Engineer: The target is an alpha/beta hydrolase fold-3 domain-containing protein from Gammaproteobacteria.

Target sequence: MPDTQSLEDREYAHSPRRWARDAEGTLAHQAELGRTLREAHPPQRLAYGDADHAWLHLHRPAGDGPLPLMIFLHGGYWKALDATATDFMAKSWLARGWAFASLNYPLAPAATLETLIAESTRGVRYLLERCEALGLSGRVRLGGHSAGAHLALMSCLAPECAKAIEALWLISGVYDLRPLLGTSIAQPLDLDQARARRLSPLCQSLAGLPPLDLIHGEQDPPVFQRQGEALAAQAERDGVPATVTLMPGCDHFDILEHADTAPSRHLL

Starting minibinder sequence: MTLEEIEAVSQRFIDRLDELVETGASDEQFSRLMNNVFNFAERHPYNRSADAAYAKVKEYAFRNGRPYSVSYDPDAPFDD

Structure prediction before any mutation:
């Protein structure tokens, strides 16, 4: 069925760098913002497991009292970056009085996608179980960017996580892995048809998930935008409220600097 | 469908958008257009013409605050 032209079209459609104004410049800027934040206001580094990947940065605003929490999972097509890539996002959440956790997870191909999901879930559960000990109120949101949005959603299919998370905040997410089969993007994942189906949110029942805030950039590849629309439609069929927001002028990468301005039924 | 036919249908969605803009279409008419172009692009995934038509209708909806609803329907028509 797939031919050479079809594969090239799928590669282009799923390559956000080819749609962005300056992906590398944007990533470098975000890393600089993160470094500046960490130097001025070092986060607490917590281990949620014994493995070298099993850590997170917990950022806190100044002040007393139990804090609501945003847990966030970075992108990188499951094979790149680490939790320091999204430390910069903490600044706006702290300004709103929220704690912010940038959660690390293992990377393909050293780990399987199933392991990435399991370890992301483990990190989320670690924080949920320790809210009181960490000075957190128990009011928790879970978010992710791109591949991290995939992991955030898949983590929430665990009922104990779903019950404890008040909203999913999903930015430019990947919700169907089947179109990636045969692409260079999927090569580190070693996917087959059966695994791609099992590991795609669009192939799952969404019943029992918290409300979804789905956010895309105007210059995200259309395929990412359509998957968000499809996910929202499926969520509604499964009894899960969903909102889709298109961010003006944003591409796949610079959206992270503006996503906190998107309307959210649960942000404020 | 041939690639040429997909291009023709994609252009019809764009032409229909232009018609609805000119005539001051209801939210119901617009939502039907959006749902139909969404489903067309889903049936012809990664076709550049179908993606372009979908993107243009969605961009209009976003820029003009037009509400819409989409749901997957394998039998959705090629036009509104």
């Amino acid at each position: 069925m797939p031919d050479t032209q079809s594969l090239e079209d799928r590669e282009y459609a799923h390559s956000p760098r080819r749609w962005a104004r300056d992906a590398e410049g944007t990533l470098a800027h975000q890393a600089e913002l993160g470094r500046t934040l960490r130097e001025a206001h070092p986060p607490q580094r917590l281990a949620y497991g014994d493995a070298d990947h099993a850590w997170l940065h917990l950022h806190r605003p100044a002040g007393d009292g139990p804090l609501p929490l945003m847990i966030f999972l970075h992108g990188g097509y499951w094979k790149a970056l680490d939790a320091t890539a999204t430390d910069f996002m903490a600044k706006s959440w702290l300004a709103r009085g929220w704690a912010f956790a940038s959660l690390n997870y293992p990377l393909a191909p050293a780990a399987t996608l199933e392991t990435l999901i399991a370890e992301s879930t483990r990190g989320v559960r670690y924080l949920l179980e320790r809210c009181e000990a960490l000075g957190l109120s128990g009011r928790v949101r879970l978010g992710g960017h791109s591949a991290g949005a995939h992991l955030a959603l898949m983590s929430c299919l665990a009922p104990e996580c779903a019950k404890a998370i008040e909203a999913l905040w999903l930015i430019s997410g990947v919700y169907d892995l089947r179109p990636l089969l045969g692409t260079s993007i999927a090569q580190p994942l070693d996917l087959d048809q059966a695994r791609a189906r099992r590991l795609s949110p669009l192939c799952q029942s969404l019943a029992g998930l918290p409300p979804l805030d789905l956010i895309h950039g105007e210059q995200d590849p259309p395929v990412f935008q359509r998957q968000g629309e499809a996910l929202a439609a499926q969520a509604e069929r499964d009894g899960v409220p969903a909102t889709v927001t298109l961010m003006p002028g944003c591409d796949h990468f610079d959206i992270l600097e503006h996503a906190d301005t998107a309307p959210s039924r649960h942000l404020l | 469908m041939t690639l040429e036919e997909i291009e023709a249908v994609s252009q019809r969605f764009i032409d229909r958008l232009d018609e609805l803009v000119e005539t001051g279409a209801s939210d119901e008419q617009f939502s039907r257009l959006m749902n139909n172009v969404f489903n067309f692009a889903e049936r012809h995934p990664y076709n550049r013409s179908a993606d372009a038509a979908y993107a243009k209708v969605k961009e209009y909806a976003f820029r003009n605050g037009r509400p819409y609803s989409v749901s997957y329907d394998p039998d959705a028509p090629f036009d509104d």

Analyst: All structures and binding outcomes here are computed predictions, not measurements.

Engineer: Following R63D, how does the binder compare with the starting design?

Analyst: It is predicted to bind worse. The mutation reverses a charge in binder helix 3, but neither version docks reliably, so contacts cannot explain the drop. The starting design remains the template, the best so far on which each new design builds.

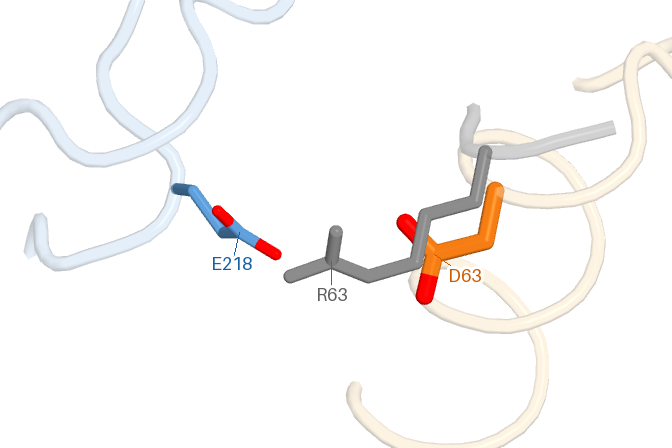
R63D near target Glu218, with the old side chain gray, the new one orange and the target's residues blue. Each close-up shows one of several predicted models, with close polar atoms joined by dashes; the discussion ignores those that don't recur across predictions.

Engineer: I would like to know how D51N with F62W compares in affinity.

Analyst: It is predicted to outperform the template, and both mutations carry forward. A defined binding mode now appears. In binder helix 3, Asn51 rests against target Pro222 and hydrogen-bonds to target Arg226, while binder Trp62 covers the target's strand residues Val244, Thr245 and Leu246. A broad indole plausibly suits that largely nonpolar patch, though neither mutation can be credited alone.

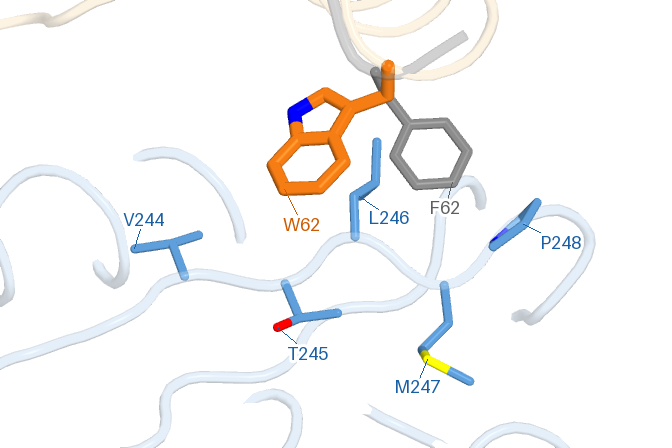
F62W beside target Val244, Thr245, Leu246, Met247 and Pro248.

Engineer: Does E42L undermine what the template already does well?

Analyst: Yes, it weakens predicted binding. Glu42, in binder helix 2, lies against target Arg226 and forms a salt bridge with it. With leucine, the binder has no dependable placement, probably because a hydrocarbon side chain offers that arginine no polar partner.

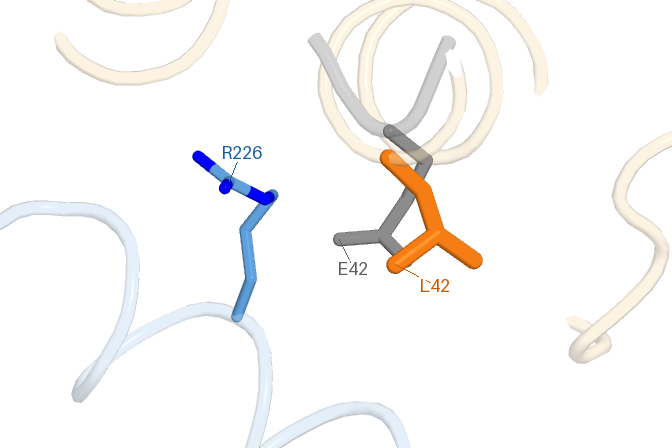
E42L beside target Arg226.

Engineer: Would M34Y hurt how this binder sticks to the target?

Analyst: No, it is predicted to help greatly, and it joins the template. Met34 in binder helix 2 has no consistent contact, whereas tyrosine leans on target Glu229 and hydrogen-bonds to it, a pairing that suits its hydroxyl. The binder's Tyr72 gains contact with target Leu202, and the backbones of binder Tyr72 and Pro74 hydrogen-bond to target Arg237 and Arg178, respectively. Packing against target Tyr12, Pro179 and Glu218 is lost, so the benefit may reflect a wider adjustment.

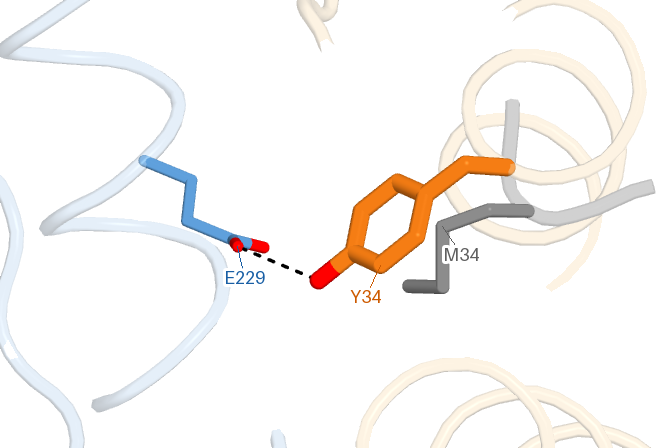
M34Y beside target Glu229.

Engineer: Is the design with E42A and K58E worse at binding than the template?

Analyst: Yes, it is predicted to be far worse, with no reliable docking. Alanine removes the salt bridge to target Arg226. Lys58, in binder helix 3, normally hydrogen-bonds to the target's His216 and Gln225, touches its Leu246 and pairs with its Glu229. Glutamate there would face a like charge, but the two mutations' effects cannot be separated.

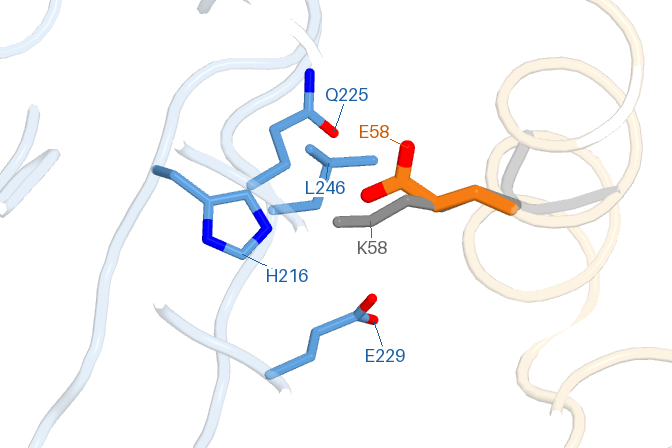
K58E laid onto the template's pose, near target His216, Gln225, Glu229 and Leu246.

Engineer: Following Y34R and E59F, how does binding compare?

Analyst: It is predicted to be much worse, and the binder's placement becomes uncertain. The design gives up binder Tyr34's packing and hydrogen bond with target Glu229. In helix 3, it also removes binder Glu59 from beside the similarly charged target Glu218. Any relief there seems outweighed, whether by losing the tyrosine or by a poor fit of either new side chain.

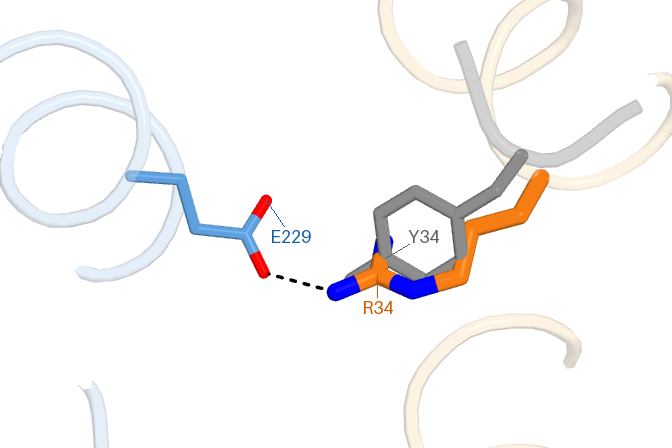
Y34R beside target Glu229.

Engineer: How does E59R alone compare with the template in affinity?

Analyst: It outperforms the template in the predictions and is kept. Binder Arg59 forms a salt bridge with target Glu218, where two negative charges previously sat close together. Turning repulsion into attraction likely explains the gain, even though binder Lys58 loses its hydrogen bond to target His216.

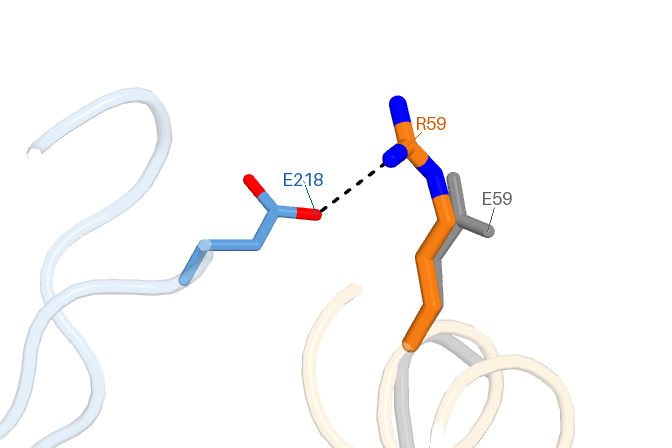
E59R beside target Glu218.

Engineer: Does F78D undermine the template's hold on the target?

Analyst: Yes, predicted binding falls. The binder's loop residue Phe78 lies against target Arg178 and Pro179, while aspartate finds no lasting partner. The binder also shifts, gaining contact between its Phe38 and target Glu229 but losing others, including its Tyr68 hydrogen bond to that glutamate. A small charged group apparently cannot replace the ring's packing surface.

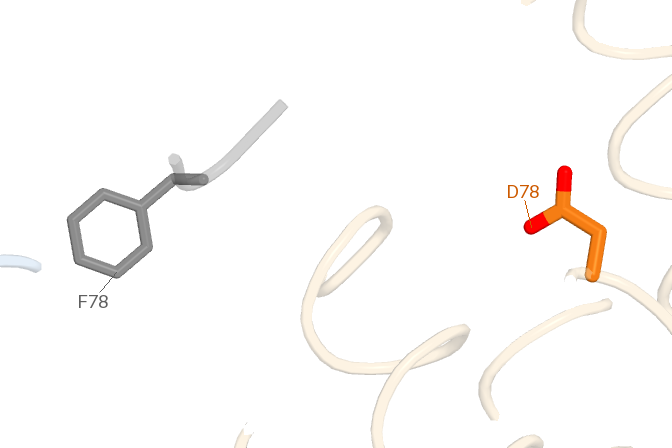
F78D with the old binder laid onto the new pose and no target residue close enough to be drawn.

Engineer: Would N51E hurt binding?

Analyst: Yes, it is predicted to hurt badly. Binder Glu51 makes a salt bridge with target Arg226, replacing asparagine's hydrogen bond to that residue and its packing against target Pro222. The backbone of binder Pro45 also loses its hydrogen bond to the arginine, and binder Tyr46 leaves target Gln5. The longer, charged side chain may disturb an arrangement worth more than the new charge pair.

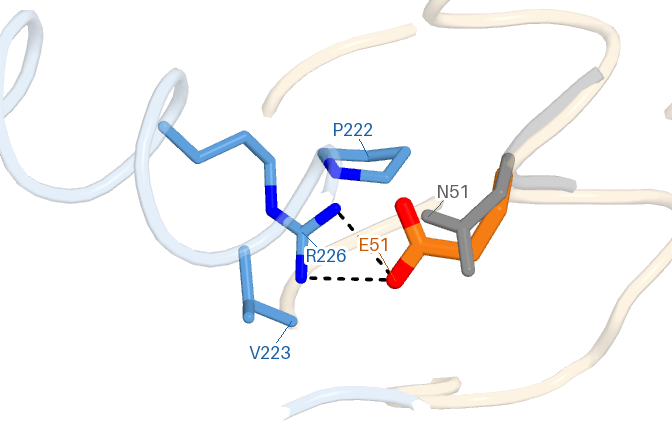
N51E near target Pro222, Val223 and Arg226.

Engineer: Is Y46K with N51Y worse at binding than the template?

Analyst: Yes, far worse by prediction, with no convincing bound arrangement. The binder's loop residue Tyr46 normally nestles against target Gln5, Asp9, Arg10, Ala13 and His14. Lysine lacks its flat ring, and tyrosine at binder position 51 may crowd target Pro222 and Arg226. Either or both could be responsible.

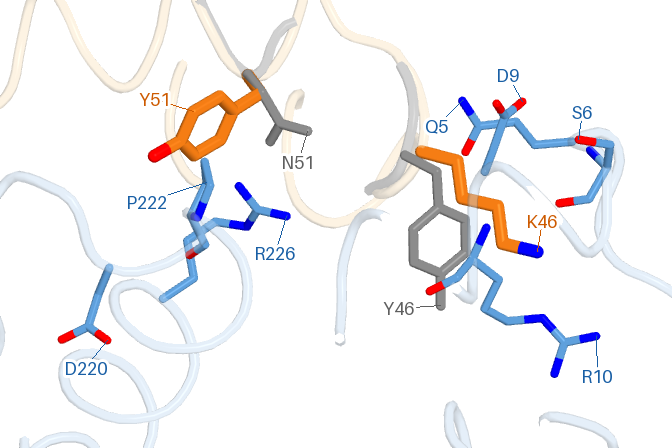
Y46K and N51Y laid onto the template's pose, near target Gln5, Asp9, Arg10, Pro222 and Arg226.

Engineer: Following N47L, how does the binder compare?

Analyst: It is expected to bind worse than the template. This binder loop position keeps its backbone hydrogen bond to target Gln5, and leucine adds packing there. However, binder Phe78 loses contact with target Arg178 and Pro179, so a cost elsewhere may outweigh the local gain.

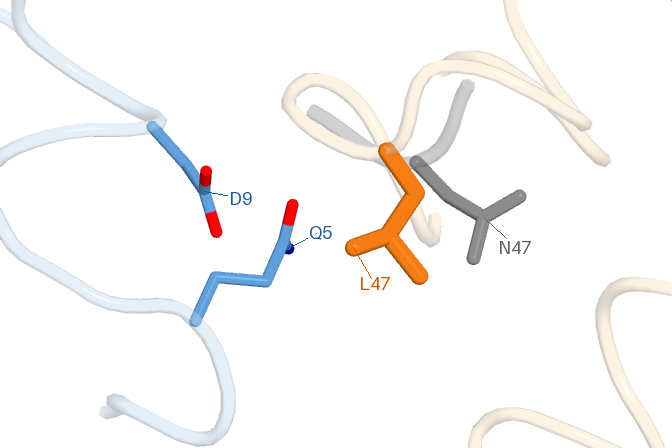
N47L near target Gln5 and Asp9.

Engineer: I would like to know how A55L with S69V compares in affinity.

Analyst: It is predicted to outperform the template, and both mutations are retained. In binder helix 3, Leu55 reaches target Pro222, where alanine has no stable contact. Binder loop position 69 makes no lasting contact as serine or valine. Elsewhere, binder Tyr46 and Lys58 gain hydrogen bonds to target His14 and His216, respectively, while some packing is exchanged. Leucine against the nonpolar proline ring is a plausible explanation, but no design isolates it.

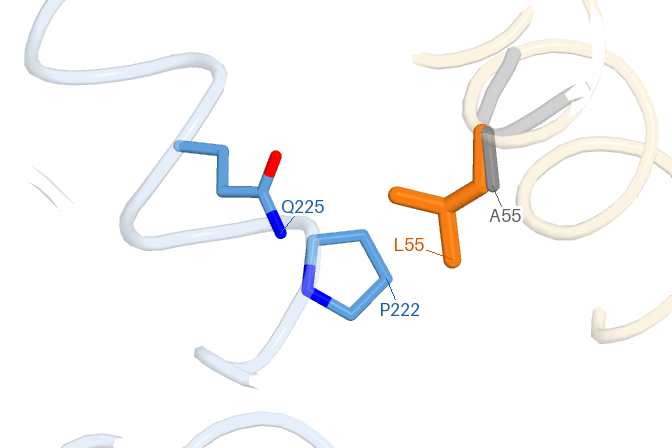
A55L near target Pro222 and Gln225.

Engineer: Does Y54L undermine what the template does well?

Analyst: Yes, the predicted loss is large. Tyr54 in binder helix 3 lies across target Pro222 and Arg226 and hydrogen-bonds to target Glu229. Leucine keeps only the arginine contact, suggesting that this site needs the ring's reach, its hydroxyl or both.

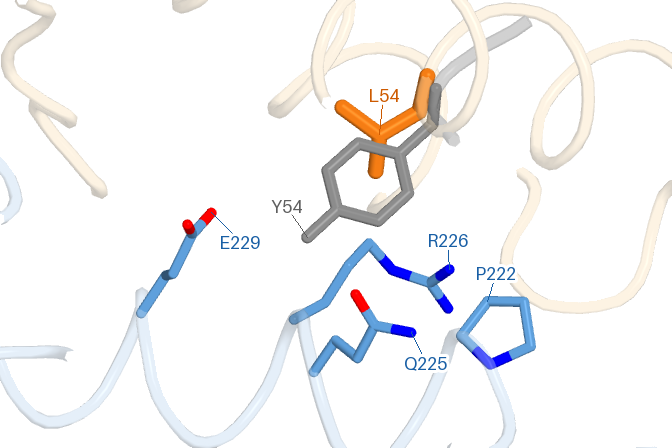
Y54L among target Pro222, Gln225, Arg226 and Glu229.

Engineer: Would E42N hurt how the binder sticks?

Analyst: No real effect is predicted, and the template keeps Glu42. Asparagine hydrogen-bonds to target Arg226 in place of the salt bridge. Other contacts trade off: binder Arg48 gains a salt bridge with target Asp9, for example, while hydrogen bonds to target His14 and His216 disappear. Taken with E42L, this suggests that a polar partner matters more here than a negative charge.

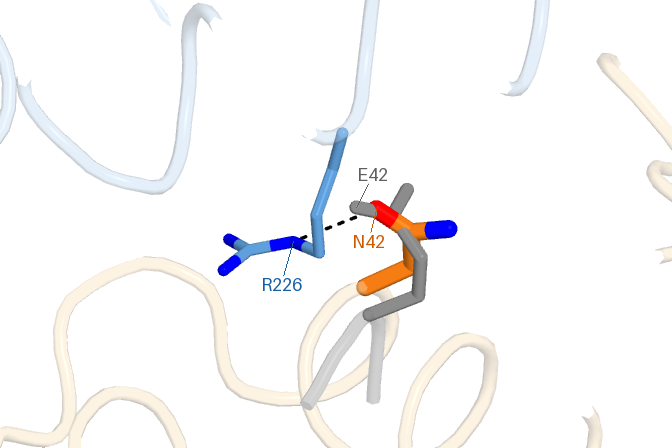
E42N beside target Arg226.

Engineer: Is A41D with K58S worse at binding than the template?

Analyst: Yes, it is predicted to be far worse, and no clear docking remains. Ala41 in binder helix 2 sits against target Arg226 and hydrogen-bonds to it through the backbone, so aspartate may crowd it. Serine at binder position 58 is probably too short to reach lysine's target partners, His216, Gln225, Glu229 and Leu246. The loss cannot be assigned to either alone.

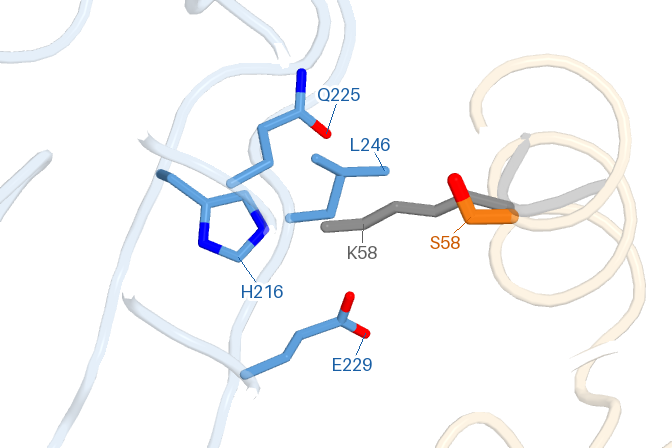
K58S laid onto the template's pose, near target His216, Gln225, Glu229 and Leu246.

Engineer: Which design is best overall?

Analyst: The one carrying M34Y, D51N, A55L, E59R, F62W and S69V. It is predicted to bind far better than the start, with a confidently modelled interface.

Final sequence: MTLEEIEAVSQRFIDRLDELVETGASDEQFSRLYNNVFNFAERHPYNRSANAAYLKVKRYAWRNGRPYVVSYDPDAPFDD

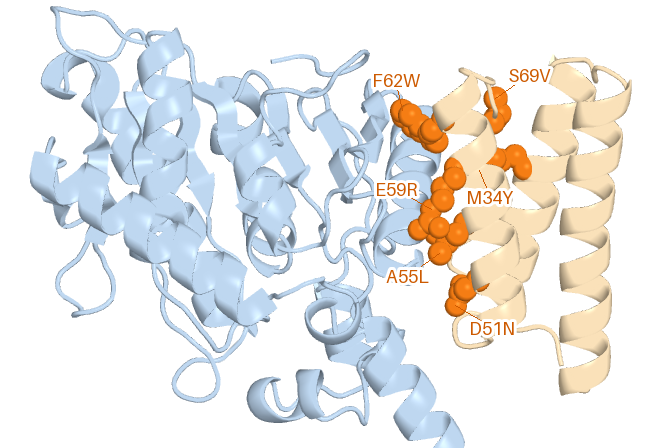
The final complex, with the target pale blue, the binder pale orange and side chains that differ from the start as orange spheres.

Engineer: What does this target want from a binder?

Analyst: The predictions favor surrounding the target helix that bears Pro222, Arg226 and Glu229. On the binder, that means tyrosines at 34 and 54 for packing and hydrogen bonding, a compact neutral asparagine at 51, and a polar partner for the arginine at 42, either glutamate or asparagine. They also favor a positive side chain at binder position 59, facing target Glu218.

With support only from paired mutations, they favor binder Lys58 reaching target Glu229, binder Trp62 over the target's Val244 to Leu246 strand, binder Leu55 against target Pro222, and a small binder Ala41. Binder Tyr46 extends the interface to the target's N-terminal helix.

The predictions argue against leucine at binder positions 42, 47 and 54, glutamate at 51 and 59, and aspartate in place of binder Phe78. They favor adding contacts that fit with those already present, since even a new salt bridge can accompany a large predicted loss.